# Fitting a nanobody to a DUF2251 protein

The surface this nanobody covers, on a DUF2251 domain-containing protein from Undibacterium, is a patch of strands bordered by loops. It mixes acidic side chains with nonpolar ones, including several prolines.

Target sequence: MNEPLFLTEYHATSHRNVVVVDEGSSVWCYLTEPNGDNPIADCWLLNTIEAPENLDDFGSSESAPPATRRYVSDAAKRALPSEESIKFLWSKDGESVAVYIGQELLGFIAHNIPRGFSTNLREEGPFGSPLDRELFSMLFM

Starting nanobody: QVQLVESGGALVQPGGSLRLSCAASGFIVSSAIQRWYRQAPGKEREWVAGMSSDGDGKSYEDSVKGRFTISRDDARNTVYLQMNSLKPEDTAVYYCNVRNIKTYWGQGTQVTVSS

A model of the two together, with the target as the first chain:
Amino acid sequence: MNEPLFLTEYHATSHRNVVVVDEGSSVWCYLTEPNGDNPIADCWLLNTIEAPENLDDFGSSESAPPATRRYVSDAAKRALPSEESIKFLWSKDGESVAVYIGQELLGFIAHNIPRGFSTNLREEGPFGSPLDRELFSMLFM
Amino acid sequence: QVQLVESGGALVQPGGSLRLSCAASGFIVSSAIQRWYRQAPGKEREWVAGMSSDGDGKSYEDSVKGRFTISRDDARNTVYLQMNSLKPEDTAVYYCNVRNIKTYWGQGTQVTVSS
């Protein structure tokens, strides 16, 4: 049956992919360069574990880390979502992408900004920025 | 096997400059997002600067904007952090990080700015 979450979607105008990946302790998304696999930006979406106090135990891991307790809201810990529940909304030019679980926006990547914006981050830090609703409206509406 | 080796950390006077290097082997830095982090004693590791895989997107933590510049040399497979107008609060171990689906860290290089 299915391995860990690894979901992609292609945009025909920009020739970019969005990739959503279960990193073991967290779920992240990546936006790729046109016609390739190299990421130009990433966006933390959620933790699948309780947020750790620090990253001391994650320093040697090849997997992307969970967001730490300082930076997350209480809603940051979630069960691993099903692929069916994950939806993407692209900007018209395909240069920015937002990720939803059901009707809930979890985060988005804006073109030319290599760190994402996440609903469940409460302050800017190593995992990205809190959701910027004005930027979201400018890019997606 | 991927290795990231930072160098260039030193003791420097306030107002001075340093350039940190992060030489990568087993990994092409332009295939990933590159970042610099730092960690002062007793504090959490904090993000300092980042650059997209294509080199076009650059961003900086507010306290270093205008003073620090991230760059890279693709021929040498090396990421740089140019640090100017250094202040005592910039004292930290600086870590290189590269990120695609996998994430890799260097071992860090010590920068000390004595007041």
């Amino acid at each position: 049956m299915n391995e860990p979450l690894f979901l992609t979607e292609y945009h025909a105008t920009s020739h970019r992919n969005v990739v959503v990946v279960d990193e073991g302790s967290s779920v992240w998304c990546y936006l790729t360069e046109p016609n390739g696999d190299n990421p130009i930006a990433d966006c933390w979406l959620l933790n699948t574990i309780e947020a750790p106090e620090n990253l001391d135990d994650f320093g040697s891991s090849e997997s992307a880390p969970p967001a730490t307790r300082r930076y997350v809201s209480d809603a940051a810990k979630r069960a691993l979502p099903s692929e069916e529940s994950i939806k993407f909304l692209w900007s018209k030019d395909g240069e920015s992408v937002a990720v939803y679980i059901g009707q809930e926006l979890l985060g988005f990547i804006a073109h030319n900004i290599p760190r994402g914006f996440s609903t469940n981050l409460r302050e800017e830090g190593p995992f990205g920025s809190p959701l910027d609703r004005e930027l979201f409206s400018m890019l997606f509406m | 096997q991927v290795q990231l080796v930072e160098s260039g950390g030193a003791l420097v006077q306030p107002g001075g400059s340093l350039r940190l290097s992060c030489a990568a082997s087993g990994f092409i830095v332009s295939s990933a997002i590159q970042r610099w982090y730092r960690q002062a004693p007793g504090k959490e590791r904090e993000w300092v600067a980042g650059m997209s895989s294509d080199g076009d997107g650059k961003s900086y933590e507010d306290s270093v904007k205008g003073r620090f510049t991230i760059s890279r040399d693709d021929a040498r497979n090396t990421v740089y952090l140019q640090m100017n107008s250094l202040k005592p609060e910039d004292t930290a171990v600086y870590y290189c990080n590269v990120r695609n689906i996998k994430t890799y860290w260097g071992q860090g290089t010590q920068v000390t700015v004595s007041s």

Residues are numbered sequentially along each chain, not by an antibody scheme. Every structure and outcome here comes from computation, with nothing measured at the bench. Each variant is compared with the parent, the best design so far.

At the start, the binder's I33 lies against target residues P39 to D42, and its R35 and R99 both form salt bridges with that aspartate. CDR2 sits by target I40, while the end of CDR3 meets target E62.

## The CDR3 loop

Problem: What does T103Y, a swap from a small side chain to an aromatic one, do in CDR3?

Solution: The modelled interface improves greatly, and this variant becomes the parent. Tyrosine keeps threonine's backbone hydrogen bond to target E62, but its packing shifts from E62 to S63, A64 and P65. A broad ring probably suits that alanine and proline surface. Elsewhere, binder E44 gains a hydrogen bond to target T68, binder R99 trades target W28 and Y30 for a salt bridge with E23, and binder R35 loses its bond to the backbone of target P114.

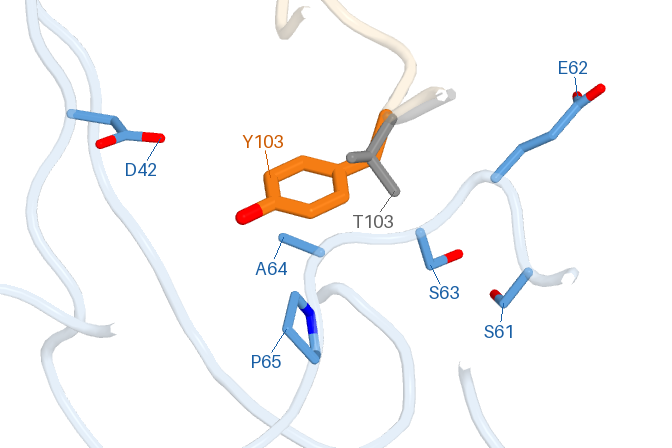
T103Y, with the old side chain in gray, the new one in orange, and target residues including E62, S63, A64 and P65 in blue. Throughout, dashed lines are the polar contacts of just the one model drawn; the text goes by what most predictions agree on, which may be fewer bonds.

Problem: How does reversing the neighbouring charge with K102D fare?

Solution: It is predicted to be harmless, though no gain, so the parent stays. Lysine forms a salt bridge with target E62, whereas aspartate has no lasting partner. That bridge appears dispensable in this parent.

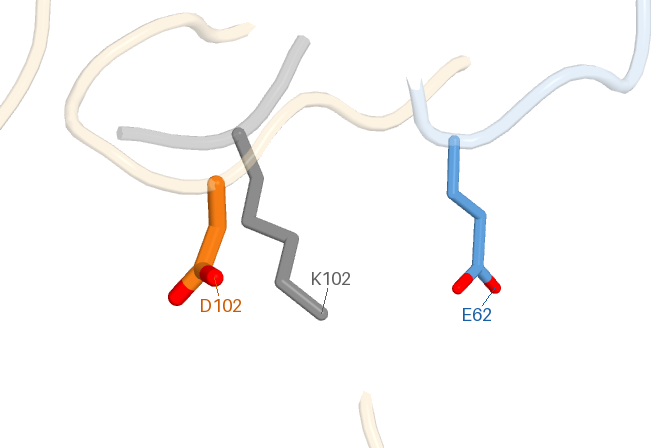
K102D beside target E62.

Problem: What follows when N100W puts tryptophan into CDR3?

Solution: The variant underperforms badly in silico. Asparagine rests against target P39, but with tryptophan the binder cannot be placed reliably. Excess bulk is a plausible cause, though there are no new contacts to inspect.

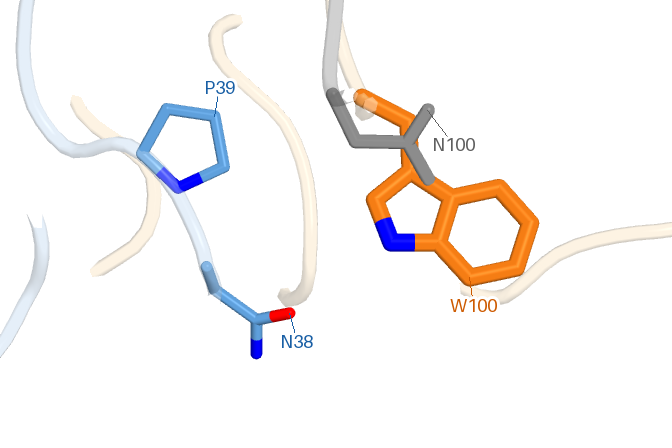
N100W near target N38 and P39.

Problem: Does trimming one carbon from CDR3 with I101V matter?

Solution: Predicted affinity is about the same, and I101 stays. Both side chains only graze target Y30, so the extra carbon seems to contribute little here.

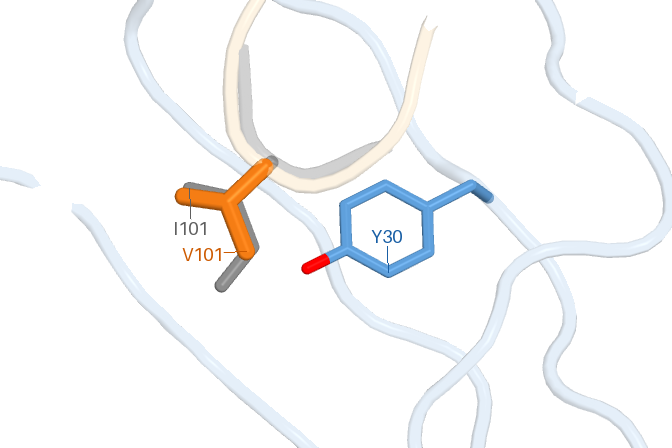
I101V next to target Y30.

## CDR1 and CDR3 together

Problem: What comes of R35I/Y103H, which changes both CDR1 and CDR3?

Solution: The modelled interface deteriorates sharply. Isoleucine cannot replace arginine's salt bridge with target D42 and finds no stable contact. Histidine keeps the backbone bond to target E62 and lies against W28, A64 and P65, while binder R99 loses its bridge to target E23. Removing a positive partner from D42 is a likely cost, but neither swap is tested alone.

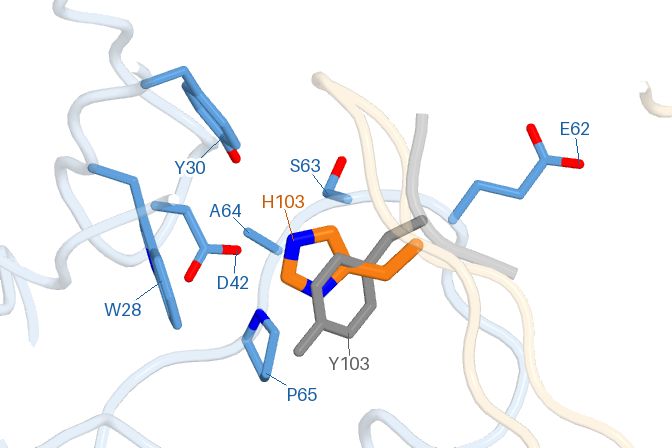
Y103H among target W28, E62, A64 and P65.

Problem: And what of S31A/R99K, in the same two loops?

Solution: This pair is predicted to be very harmful. In the parent, S31 only brushes target N38 and P39, while R99 bridges target E23 and D42. The variant yields no trustworthy arrangement of the complex. Lysine keeps the charge and may lack the right geometry, but its effect cannot be separated from alanine's.

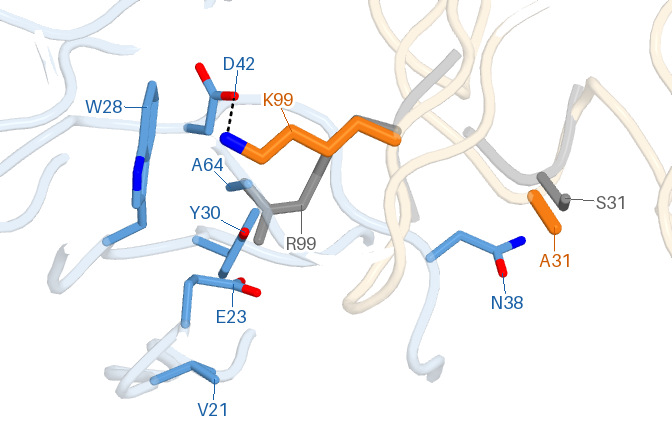
S31A/R99K with target E23, Y30, N38 and D42.

## CDR2 and the surrounding interface

Problem: How does the binder respond to S52I, a larger, nonpolar side chain in CDR2?

Solution: Predicted affinity is lower. Serine nestles against target I40, whereas isoleucine leaves it for N112 and P114. New contacts elsewhere, including a backbone bond from binder G57 to target N112, do not compensate. The space beside I40 may suit only a small residue.

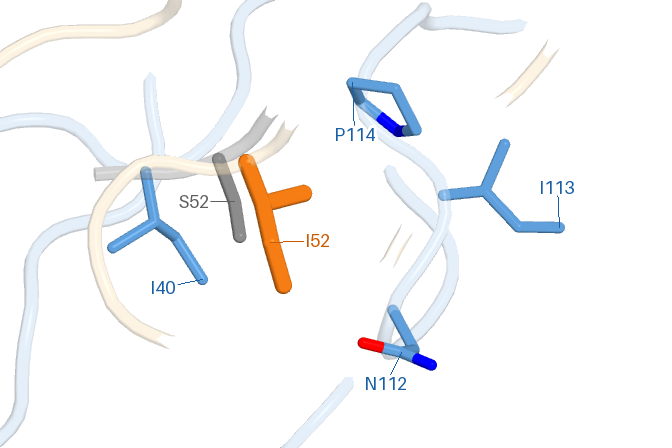
S52I with target I40, N112 and P114.

Problem: What if the same position takes a charge, with S52E?

Solution: The variant underperforms by a wide margin in silico. Glutamate retains the contact with target I40 and adds a hydrogen bond to the backbone of N112, so the contacts alone do not explain the loss. Crowding, perhaps compounded by partly burying a charge, is a reasonable inference.

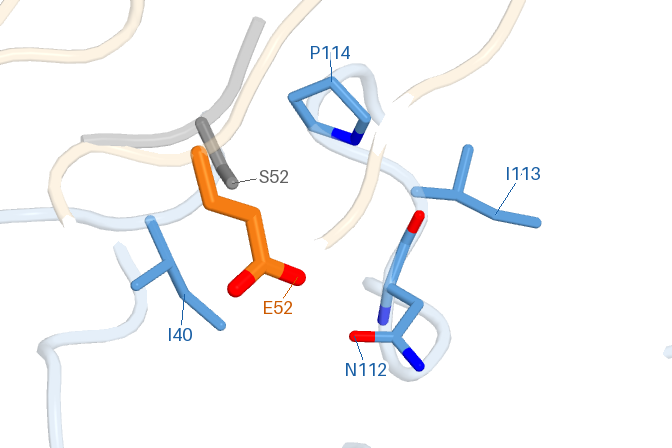
S52E alongside target I40, N112 and P114.

Problem: Further along CDR2, what is the effect of K58H?

Solution: The modelled interface is essentially unchanged, and the parent stands. Lysine and histidine each skim target N112 and P114, suggesting a peripheral position where charge matters little.

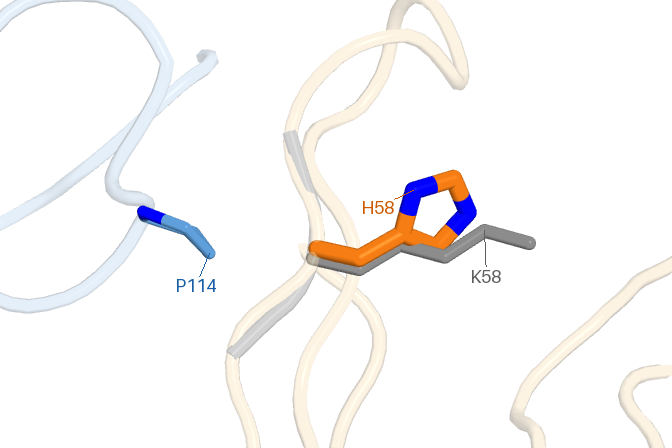
K58H beside target P114.

Problem: What happens with R35K/K58I, which joins a CDR1 swap to one in CDR2?

Solution: Predicted affinity is higher, and both swaps enter the parent. K35 preserves the salt bridge with target D42, and I58 meets target N112 and P114 as lightly as lysine does. Binder S53 gains a hydrogen bond to target E33. A small shift in how the binder sits may be responsible, but neither swap can claim the credit alone.

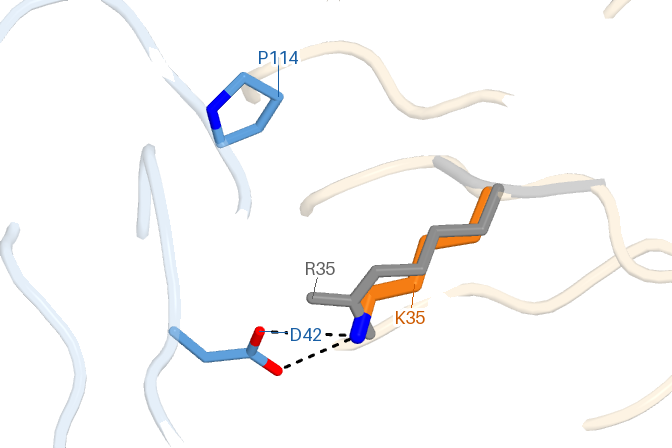
R35K with target D42 and P114.

Problem: How does S59P/Y104K, at the ends of CDR2 and CDR3, turn out?

Solution: It is predicted to be severely harmful. The parent sets S59 against target P114 and Y104 against target E62, while the variant has no dependable placement. Proline may distort the backbone, or lysine may fail to replace the ring's packing despite complementing the glutamate's charge. The pair leaves this unresolved.

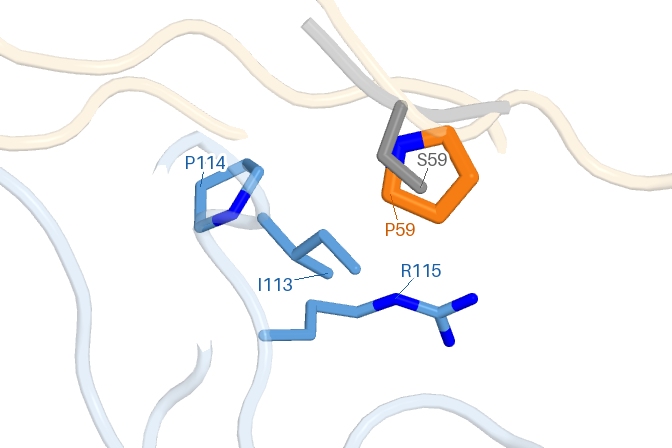
S59P near target I113, P114 and R115.

Problem: What does a flexible, unbranched side chain do in CDR2, with S52M?

Solution: The modelled interface deteriorates greatly. Methionine keeps serine's contact with target I40 and reaches N112, I113 and P114, but binder S53 loses its bond to target E33. As with isoleucine and glutamate, added size probably disturbs the loop's fit, even though more of the target is touched.

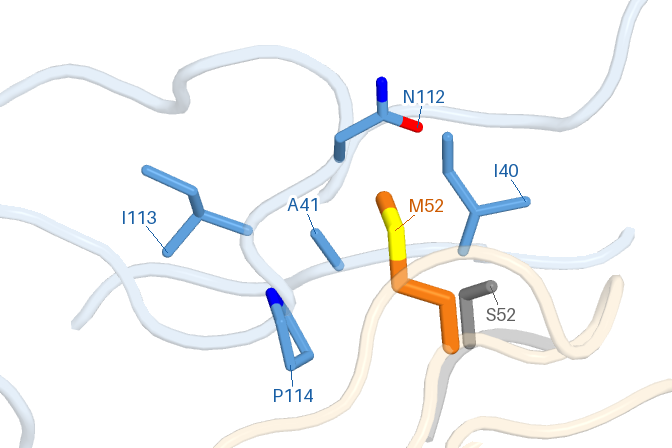
S52M among target I40, N112, I113 and P114.

## CDR3 over the target's strands

Problem: What results when R99N replaces a long, charged side chain with a short, neutral one?

Solution: The variant outperforms the parent in silico and takes its place. Arginine's salt bridges with target E23 and D42 give way to hydrogen bonds with Y30 and D42, plus packing against Y30. Binder I101 now settles onto target V21 and Y30, although binder K102 loses its bridge to target E62 and binder W105 leaves target G59. The compact amide may let CDR3 lie closer to the strands while K35 still answers the charge of D42.

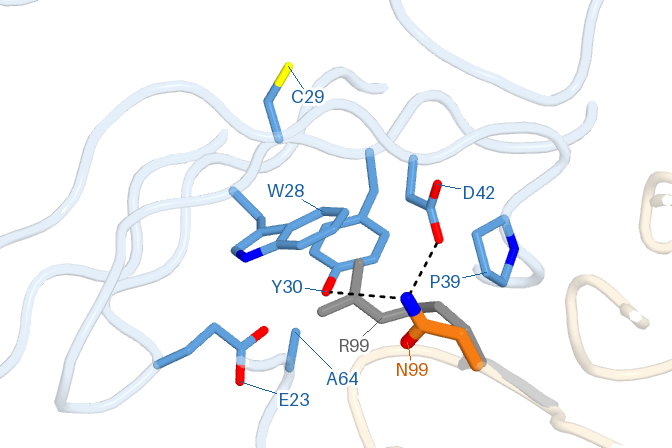
R99N with target E23, Y30 and D42.

Problem: What does K102D do in this parent?

Solution: This time predicted affinity is far lower. Lysine has only a glancing contact with target E62, and aspartate has similarly faint ones with S63 and A64. The losses appear in CDR2, where S53 and D54 give up hydrogen bonds to target E33, and S53 leaves target N38. A negative charge near the acidic target loop may shift the whole binder. A swap's effect can thus depend on its parent.

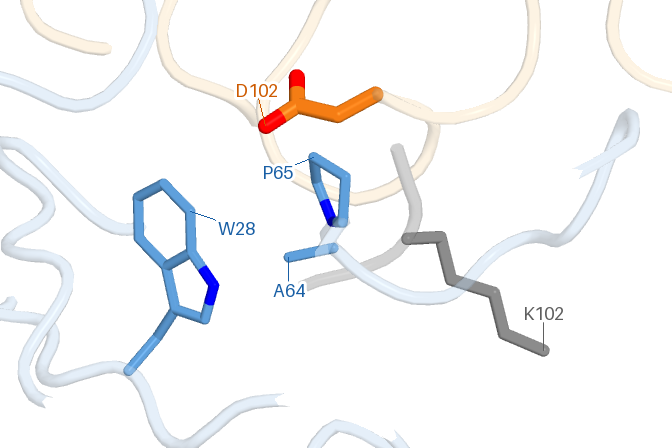
K102D near target W28, A64 and P65, with the old binder laid onto the new pose.

Problem: How does CDR3 take to N100Y?

Solution: The swap is predicted to be harmful. Tyrosine keeps the contact with target P39, adds Y30 and D37, and hydrogen-bonds to the backbone of D37. Despite further gains elsewhere, binder I101 loses its packing against target Y30. Together with the tryptophan variant, this suggests that a large ring here interferes with the loop's fit.

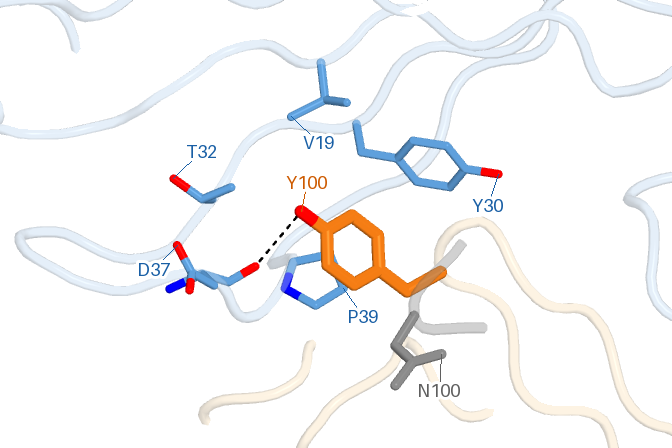
N100Y among target Y30, D37 and P39.

## The edge of CDR2

Problem: What happens when G57E gives a CDR2 glycine a charged side chain?

Solution: The variant underperforms heavily in silico. Glycine scarcely meets target N112 and P114, while glutamate presses against N112. Meanwhile, binder S53 and D54 lose their bonds to target E33, and S53 loses target N38. The side chain may push CDR2 aside, or the loop may need glycine's backbone freedom.

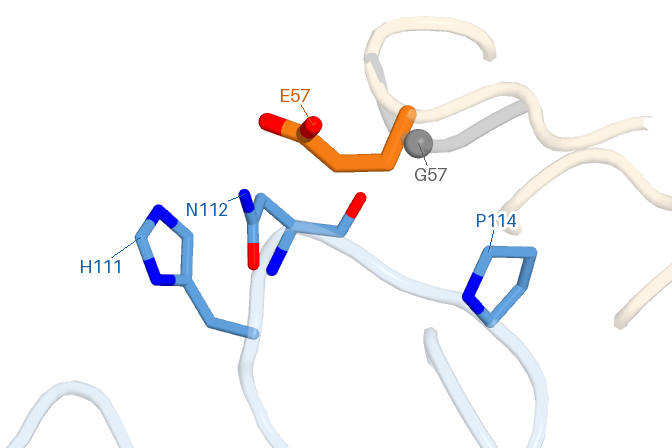
G57E beside target H111, N112 and P114.

Problem: Does shortening the next residue with I58V make a difference?

Solution: Predicted affinity holds about level, and the parent keeps I58. Valine, like isoleucine, makes only slight contact with target N112 and P114, consistent with a tolerant position at the rim.

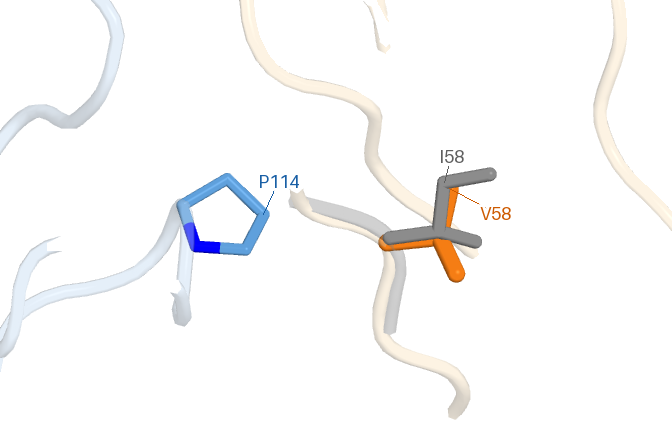
I58V next to target P114.

## The whole interface

The best design carries R35K/K58I/R99N/Y103 as its altered positions, the last arising from T103Y. It far outperforms the starting nanobody in silico, and its interface is predicted with confidence.

Final sequence: QVQLVESGGALVQPGGSLRLSCAASGFIVSSAIQKWYRQAPGKEREWVAGMSSDGDGISYEDSVKGRFTISRDDARNTVYLQMNSLKPEDTAVYYCNVNNIKYYWGQGTQVTVSS

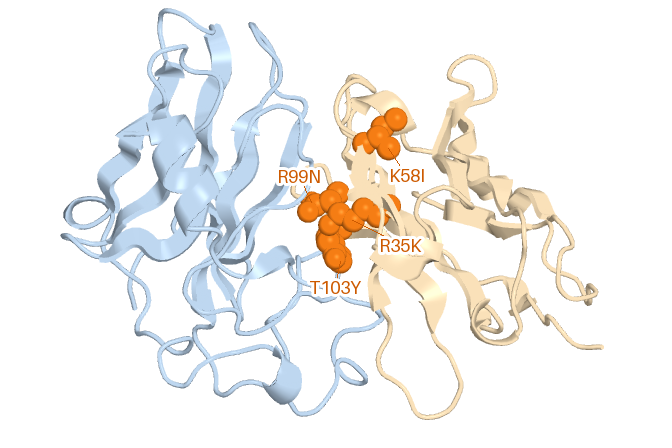
The final complex, with the target in pale blue, the binder in pale orange, and side chains that differ from the start as orange spheres.

What does this target want from a binder? At the centre, the predictions favor polar partners for target D42: a positive side chain at binder position 35 and a compact amide at 99, which also bonds to target Y30. Nonpolar packing surrounds them, with binder I33 over target P39 to D42 and binder I101 on target V21 and Y30. The largest gain from a single swap comes from tyrosine at binder position 103, lying along target S63 to P65.

In CDR2, the predictions favor a small serine at 52 and glycine at 57, with S53 and D54 able to hydrogen-bond to target E33. Binder position 58 accepts several side chains.

They argue against enlarging binder positions 52 or 57, placing a large aromatic ring at 100, or putting aspartate at 102 in the final design. Binder S59 and Y104 are best retained, although they are only changed together. Above all, they disfavor extra bulk that gains local contacts while disturbing those of its neighbours.